# Fitting a nanobody to a cupin domain

How does a binder grip a surface that mixes greasy rings with charged groups? Rings favor close nonpolar contact, while charges need partners to replace the water they lose. Our target, an (S)-ureidoglycine aminohydrolase cupin domain-containing protein from unclassified Spirochaetota, poses this problem along its strands and loops. All structures and effects here are computed predictions, not measurements.

Target: MDRISVEKLNRGEREVKGIDTWDIWEKEPSEFDWSYVDEEHCYIIEGLARIETADGTVEIKKGDYVVFPVGLKCKWKVIKRIKKYFRFE

Starting nanobody: EVQLQESGGGLVQAGGSLRLSCAASGRTSSINSVGWFRQAPGKEREFVAEIRWYTGRTYYADSVKGRFTISRDNAKNTVYLQMNSLKPEDTAVYYCAAKLLPPDNEYYWGQGTQVTVSS

Predicted starting complex, target first:
């Protein structure tokens, strides 16, 4: 997989993954470039960001389960203060 | 802010071994990876090894593969470089370095520890 995936998980799926035990990351509105060495899985608790990639822009927001693949190079644009659970695989 | 302190350097004969340590302190919860670099006199600093903090994956420069092993303490704040089958060309100042979680894309460096391999 070479693209960001975005989906909604039902409650049972979130519980099976143990998402509420994951580490938390948050960031105020800002922009930064990032390159993914590890695959990141995250669940957006609050906020809004747009992720610019070579294949287009992906919007992520509260309630989204997002996977950033290994090798992704992107620009994060945090539009509203974002808070997420995250884990690397 | 993360502070790093190297130790374990010294003088060793060719074919010998040393174990370097890198103790991290400060905002260690933000670490994304820790690695080792080295710089011999008159040369550019070069990558040696890296361990990814969350996954445990390791990476090595070709010149040290099979001889050096990077590892991490179960307590999470100390990283080791086991250097076996040392050669005179391994002589350098060894630095540990950390990379943090986004958005911080800068290396945080230790002070360095001297490794000298005599023939």
């Amino acid at each position: 997989m070479d693209r960001i995936s975005v989906e909604k998980l039902n409650r049972g799926e979130r519980e099976v993954k143990g998402i509420d035990t994951w580490d938390i990351w948050e960031k105020e509105p800002s922009e930064f470039d990032w390159s993914y060495v590890d695959e990141e899985h995250c669940y957006i608790i609050e906020g809004l960001a747009r992720i610019e990639t070579a294949d287009g822009t992906v919007e992520i927001k509260k309630g989204d389960y997002v996977v950033f693949p290994v090798g992704l190079k992107c620009k994060w644009k945090v539009i509203k203060r974002i808070k997420k659970y995250f884990r690397f695989e | 802010e993360v502070q790093l302190q190297e130790s374990g350097g010294g003088l060793v004969q060719a074919g010998g071994s040393l174990r370097l340590s890198c103790a991290a302190s400060g905002r260690t919860s933000s670490i994304n990876s820790v690695g080792w670099f080295r710089q011999a006199p008159g040369k550019e600093r070069e990558f040696v090894a890296e361990i990814r903090w969350y996954t445990g994956r390791t990476y090595y420069a070709d010149s040290v593969k099979g001889r050096f092993t990077i590892s991490r303490d179960n307590a999470k704040n100390t990283v080791y470089l086991q250097m076996n089958s040392l050669k005179p060309e391994d002589t350098a100042v060894y630095y540990c370095a950390a990379k943090l979680l986004p958005p911080d894309n800068e290396y945080y460096w230790g002070q360095g520890t001297q490794v000298t391999v005599s023939s």

Numbering is sequential along each chain. Mutations are always in the binder, whose binding loops are CDR1, CDR2 and CDR3.

## Variant 1

Problem: Would Y54→H + T55→N + L100→Q tighten or loosen the grip?

Solution: Loosen it greatly, by prediction. In CDR2, Y54 starts against target F86 and F88, and T55 against target D38, F88 and E89. In CDR3, L100 grazes target W34. The variant cannot be placed reliably, perhaps because all three replacements are more polar. The starting design remains the running best.

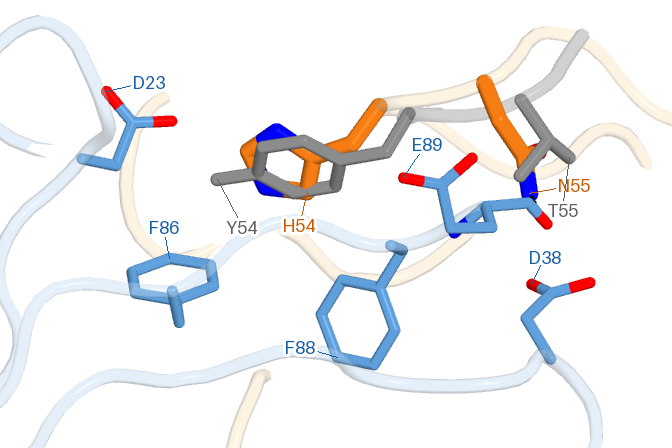
T55→N and Y54→H near target D38, F86, F88 and E89, with old side chains gray, new ones orange and target residues blue. Throughout, dashed lines are the polar contacts of just the one model drawn; some don't hold up in repeat predictions, and the text doesn't count them.

## Variant 2

Problem: Does S30→N + N32→L + P102→Y outperform the running best?

Solution: Yes, it is predicted to bind better. In CDR3, Y102 keeps proline's contacts with target W25, F32 and W34 and adds hydrogen bonds to target E40 and K84. In CDR1, L32 settles against target W34 and F88, which asparagine only brushed, while position 30 has no steady partner. Elsewhere, binder Y54 gains a hydrogen bond to target D23 and L101 reaches target W25, although Y54 and T55 shed some packing.

Tyrosine's ring and hydroxyl plausibly suit this mixed patch, but the mutations share the credit. All three carry forward.

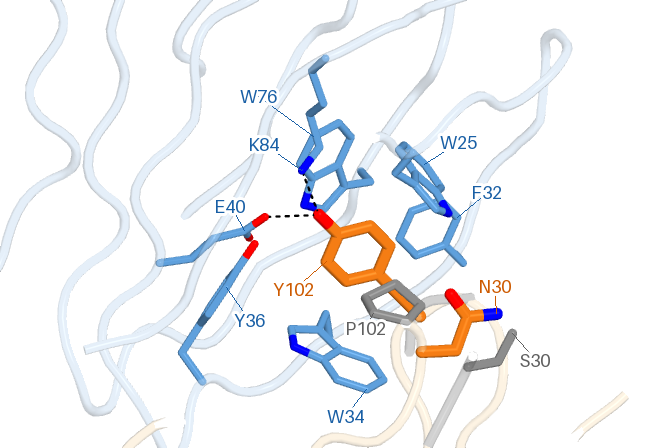
P102→Y and S30→N, with target W25, F32, W34, E40 and K84.

## Variant 3

Problem: True or false: with R57→Y, the binder no longer binds as well as the running best.

Solution: True, its predicted binding is far weaker. R57 in CDR2 only skims target D38 here, yet tyrosine leaves no trustworthy pose. Losing a positive charge near that acid may matter more than the light contact suggests.

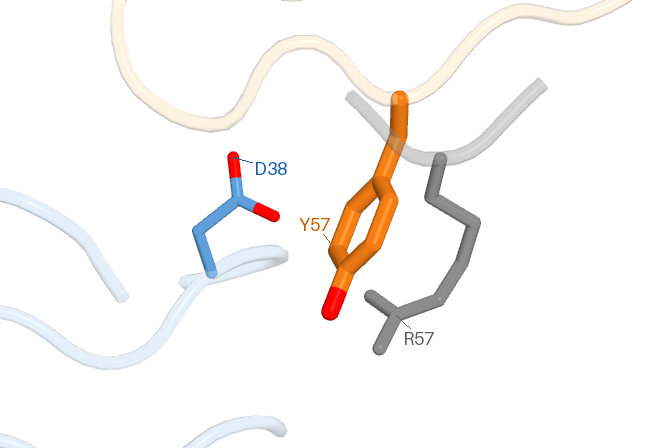
R57→Y beside target D38.

## Variant 4

Problem: Is L100→F beneficial, detrimental or neutral?

Solution: Beneficial in the model, so it joins the running best. Either side chain at this CDR3 position merely grazes target W34, so direct contact does not explain the gain. Binder Y54 regains target F86 and N105 regains target W34, suggesting that phenylalanine may help position the loops.

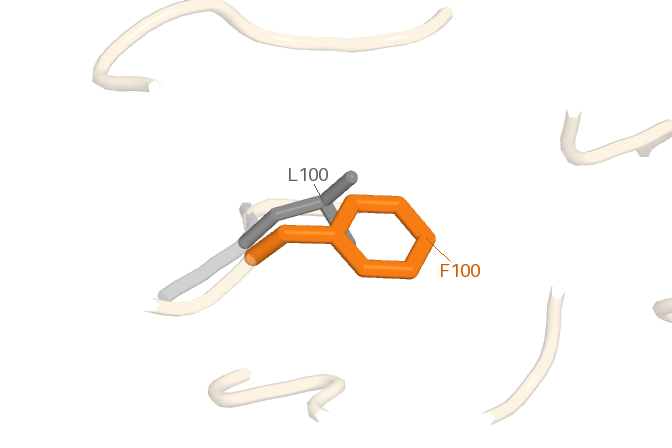
L100→F, with no target residue close enough to be drawn.

## Variant 5

Problem: What happens to binding with N30→S + T55→S + Y102→P?

Solution: It likely drops sharply, and no dependable complex emerges. N30 lightly touches target W25 and F86, and T55 rests on target E89. Y102 has more to lose, since proline cannot reproduce its hydrogen bonds to target E40 and K84. It is the leading suspect, though not tested alone here.

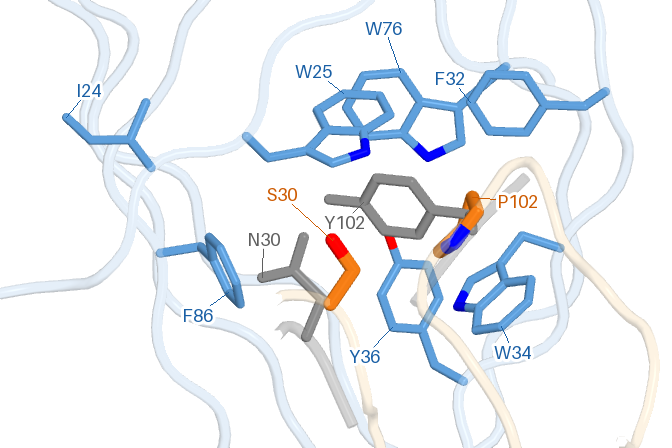
Y102→P and N30→S, with target W25, F32, W34 and F86.

## Variant 6

Problem: Would R52→W + Y54→G + D104→I strengthen or weaken the hold?

Solution: Weaken it severely, the model says, leaving the pose uncertain. Tryptophan cannot form the salt bridge that CDR2's R52 makes with target D38. Glycine removes the Y54 ring from target F86, R87 and F88. Either loss could outweigh changing D104, which sits in CDR3 and hardly meets target W34.

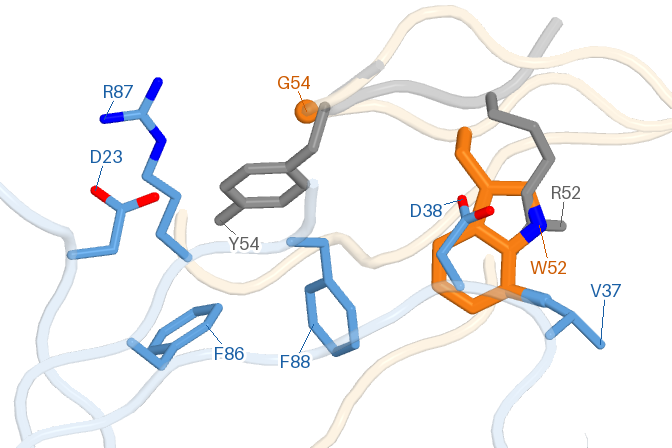
R52→W and Y54→G, with target D23, V37, D38 and F86 to F88.

## Variant 7

Problem: Does Y102→R beat the running best?

Solution: No, it is predicted to fall far short, with no credible pose. Arginine could in principle pair with target E40, but it would bring a positive charge near target K84. It may also fit poorly among the rings that surround tyrosine.

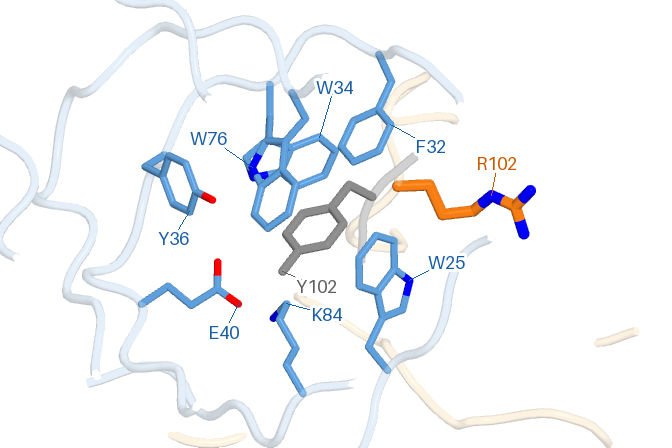
Y102→R laid onto the earlier design's pose, near target W25, F32, W34, E40 and K84.

## Variant 8

Problem: True or false: L32→P + R52→K + T55→F binds as well as the running best.

Solution: False, predicted binding is much poorer and the placement unresolved. Proline may distort CDR1 where L32 meets target W34 and F88. Lysine keeps the charge facing target D38 but changes its reach, and phenylalanine adds bulk beside target E89. We cannot separate these effects.

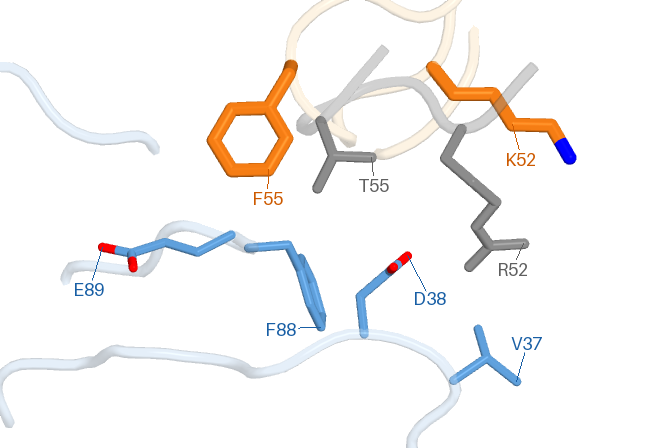
T55→F and R52→K, with target V37, D38, F88 and E89.

## Variant 9

Problem: Which label fits R52→F + Y102→F + P103→L: beneficial, detrimental or neutral?

Solution: Strongly detrimental, as modelled. F52 keeps contact with target V37 but loses the salt bridge to D38, which now hydrogen-bonds to binder T55. F102 stays among the target's rings but cannot hydrogen-bond to E40 or K84. In CDR3, L103 only skims target F32, on which proline rested. Binder Y54 also loses its bond to target D23. Packing alone appears insufficient.

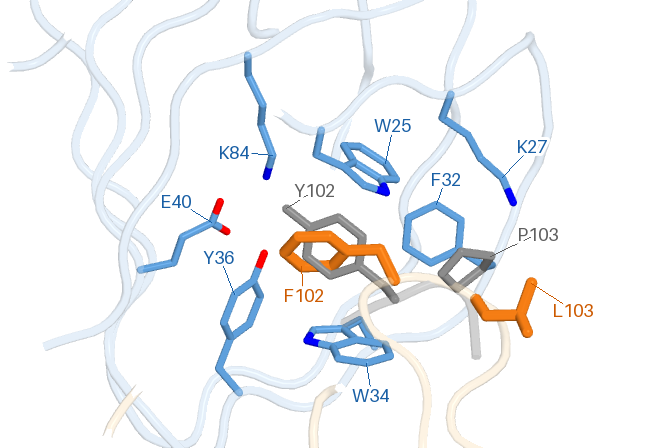
Y102→F and P103→L, with target W25, K27, F32, W34, E40 and K84.

## Variant 10

Problem: Where does binding go with R52→H?

Solution: Likely far down. Histidine still touches target V37, and binder N30 gains contact with target F86, but the salt bridge to target D38 becomes a hydrogen bond. Shorter and mostly neutral, histidine seems a poor substitute for arginine's charge and reach.

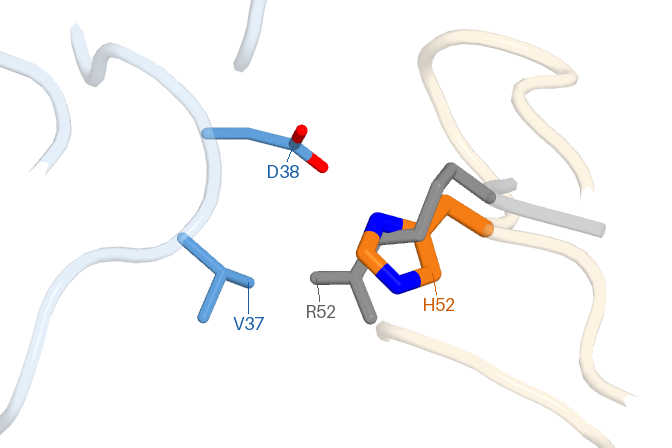
R52→H beside target V37 and D38.

## Variant 11

Problem: Would Y102→K tighten or loosen the grip?

Solution: Loosen it drastically, by prediction, with no reliable placement. Lysine offers no ring to target W25, F32 and W34. Tyrosine's hydroxyl can donate to target E40 and accept from K84, whereas lysine could complement only the acid.

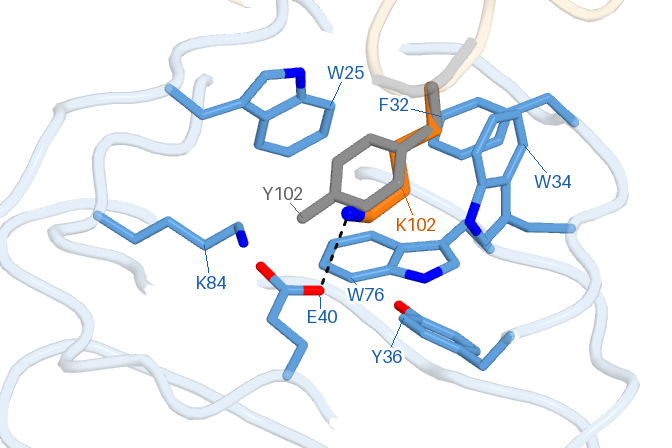
Y102→K, with target W25, F32, W34, E40 and K84.

## Variant 12

Problem: Does R52→K + F100→L + Y102→F outperform the running best?

Solution: No, it underperforms badly in the model, which cannot settle on a complex. It alters the partner of target D38, reverses the helpful mutation at 100 and removes the hydroxyl serving target E40 and K84. Conservative-looking swaps can still disturb specific chemistry.

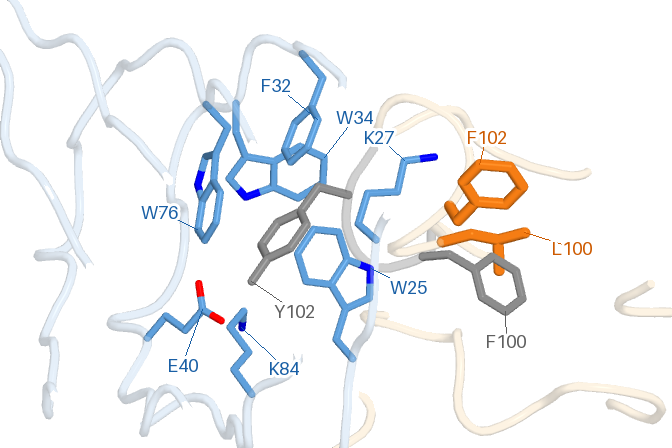
Y102→F and F100→L laid onto the earlier design's pose, near target W25, F32, W34, E40 and K84.

## Variant 13

Problem: True or false: with Y102→F alone, the binder no longer matches the running best.

Solution: True, it is expected to bind far less well, and its pose is doubtful. Only the hydroxyl is gone, which points to the hydrogen bonds with target E40 and K84. A bare ring may shield those charges from water while giving nothing back.

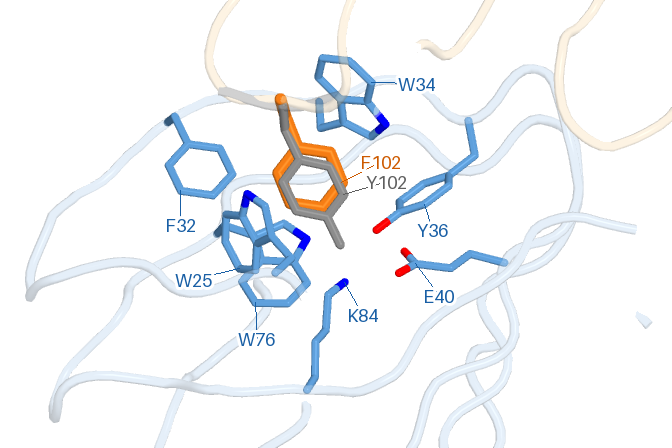
Y102→F, with target W25, F32, W34, E40 and K84.

## Variant 14

Problem: Is Y54→I + L101→M + Y102→P beneficial, detrimental or neutral?

Solution: Highly detrimental, by prediction, with no convincing pose. Both tyrosines go, along with the hydroxyls that bond to target D23, E40 and K84. Flexible methionine also replaces CDR3's L101 against target W25, F86 and F88, though its own effect is unknown.

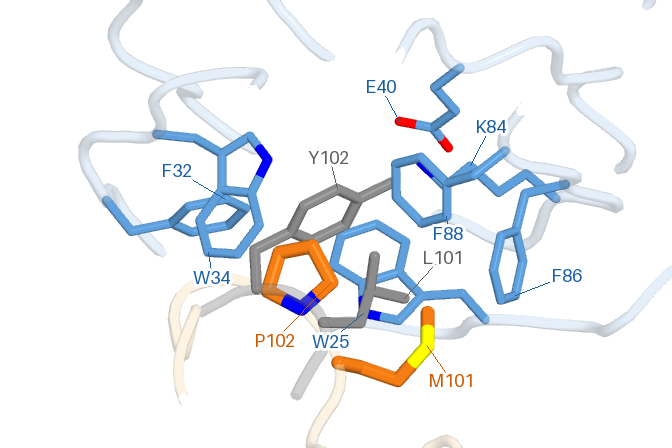
Y102→P and L101→M, with target W25, F32, W34, E40, K84, F86 and F88.

## Variant 15

Problem: What happens to binding with T55→R?

Solution: It likely stays put. Arginine keeps threonine's contact with target E89 but comes close to the like charge of target R87. Attraction and repulsion may cancel, or this position may simply be tolerant. The running best keeps T55.

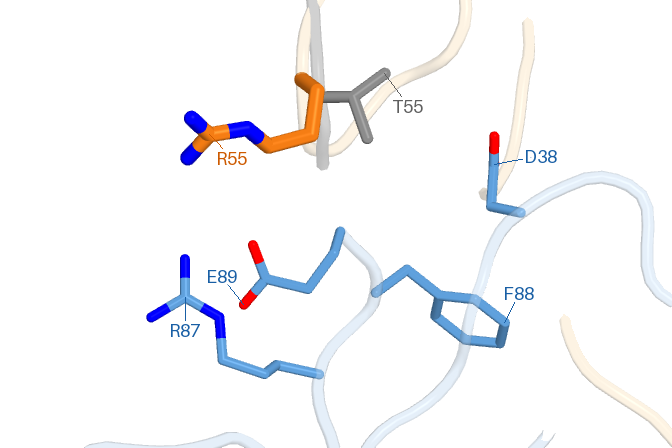
T55→R among target D38, R87, F88 and E89.

## Variant 16

Problem: Would L32→I + R52→Y + R57→V firm up or relax the grip?

Solution: Relax it greatly, as computed, and the binder finds no secure placement. In the running best, both arginines form salt bridges with target D38, and neither replacement can. That probably matters more than reshaping L32 against target W34 and F88.

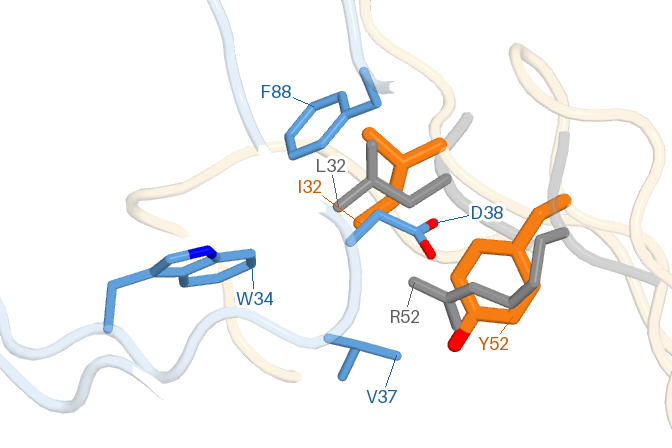
L32→I and R52→Y, with target W34, V37, D38 and F88.

## Variant 17

Problem: Does N30→S + L32→Q + Y102→P improve on the running best?

Solution: No, predicted binding is far worse. S30 only grazes target W25, and polar Q32 leaves target W34 and F88 to brush V37. P102 retains target F32 and W34 but loses W25, E40 and K84. Binder L101 and N105 also lose their tryptophan contacts, which T55 reaching target F88 apparently cannot offset.

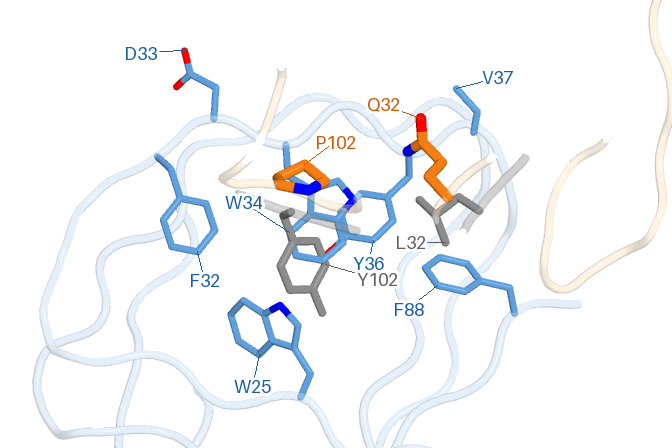
Y102→P and L32→Q, with target W25, F32, W34, V37 and F88.

## Variant 18

Problem: True or false: R52→L binds as well as the running best.

Solution: False, it is predicted to bind much less well. Leucine preserves contact with target V37, and binder T55 picks up a hydrogen bond to target D38, but position 52's salt bridge is gone. As with histidine, a neutral bond seems inadequate compensation.

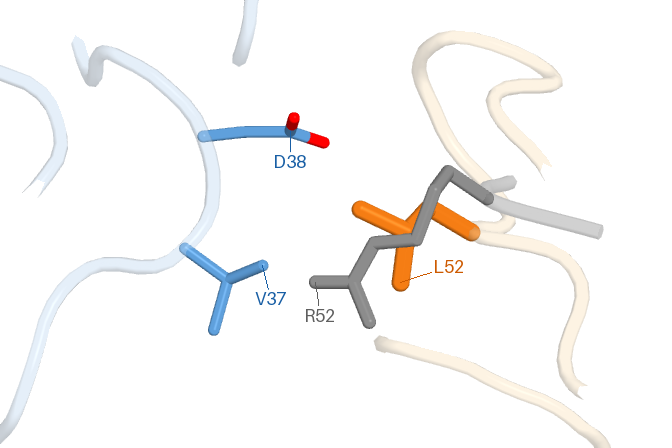
R52→L beside target V37 and D38.

## Variant 19

Problem: Is Y54→H beneficial, detrimental or neutral?

Solution: Detrimental in the model, though not drastically. Histidine keeps target F88 but loses F86, R87 and the hydrogen bond to D23. Its smaller ring probably cannot span the patch.

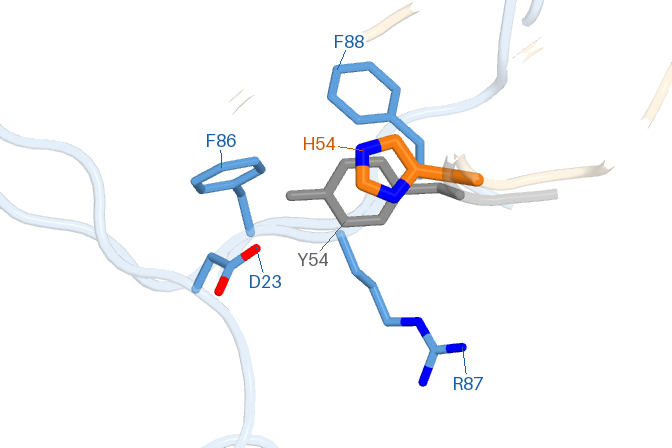
Y54→H, with target D23, F86, R87 and F88.

## What this target wants

The overall best is variant 4, carrying S30→N + N32→L + L100→F + P102→Y. Its interface is modelled with confidence, and its predicted binding is far better than the starting design's.

Final nanobody: EVQLQESGGGLVQAGGSLRLSCAASGRTSNILSVGWFRQAPGKEREFVAEIRWYTGRTYYADSVKGRFTISRDNAKNTVYLQMNSLKPEDTAVYYCAAKFLYPDNEYYWGQGTQVTVSS

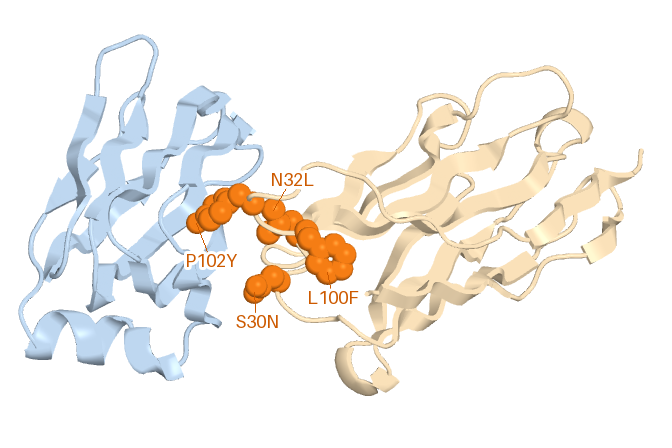
The final complex, with the target pale blue, the binder pale orange and side chains that differ from the start as orange spheres.

The predictions favor tyrosine at binder position 102, with its ring among target W25, F32 and W34 and its hydroxyl bonded to E40 and K84. They favor arginines at 52 and 57 facing target D38, and tyrosine at 54 spanning target D23 and F86 to F88. Binder L32, L101 and P103 supply nonpolar contact with the target's rings, though none is tested alone. Phenylalanine at 100 seems to help indirectly, while 55 accepts threonine or arginine.

By these predictions, avoid removing the charges facing target D38, shrinking the ring at 54, or replacing Y102 with a bare ring or a positive side chain.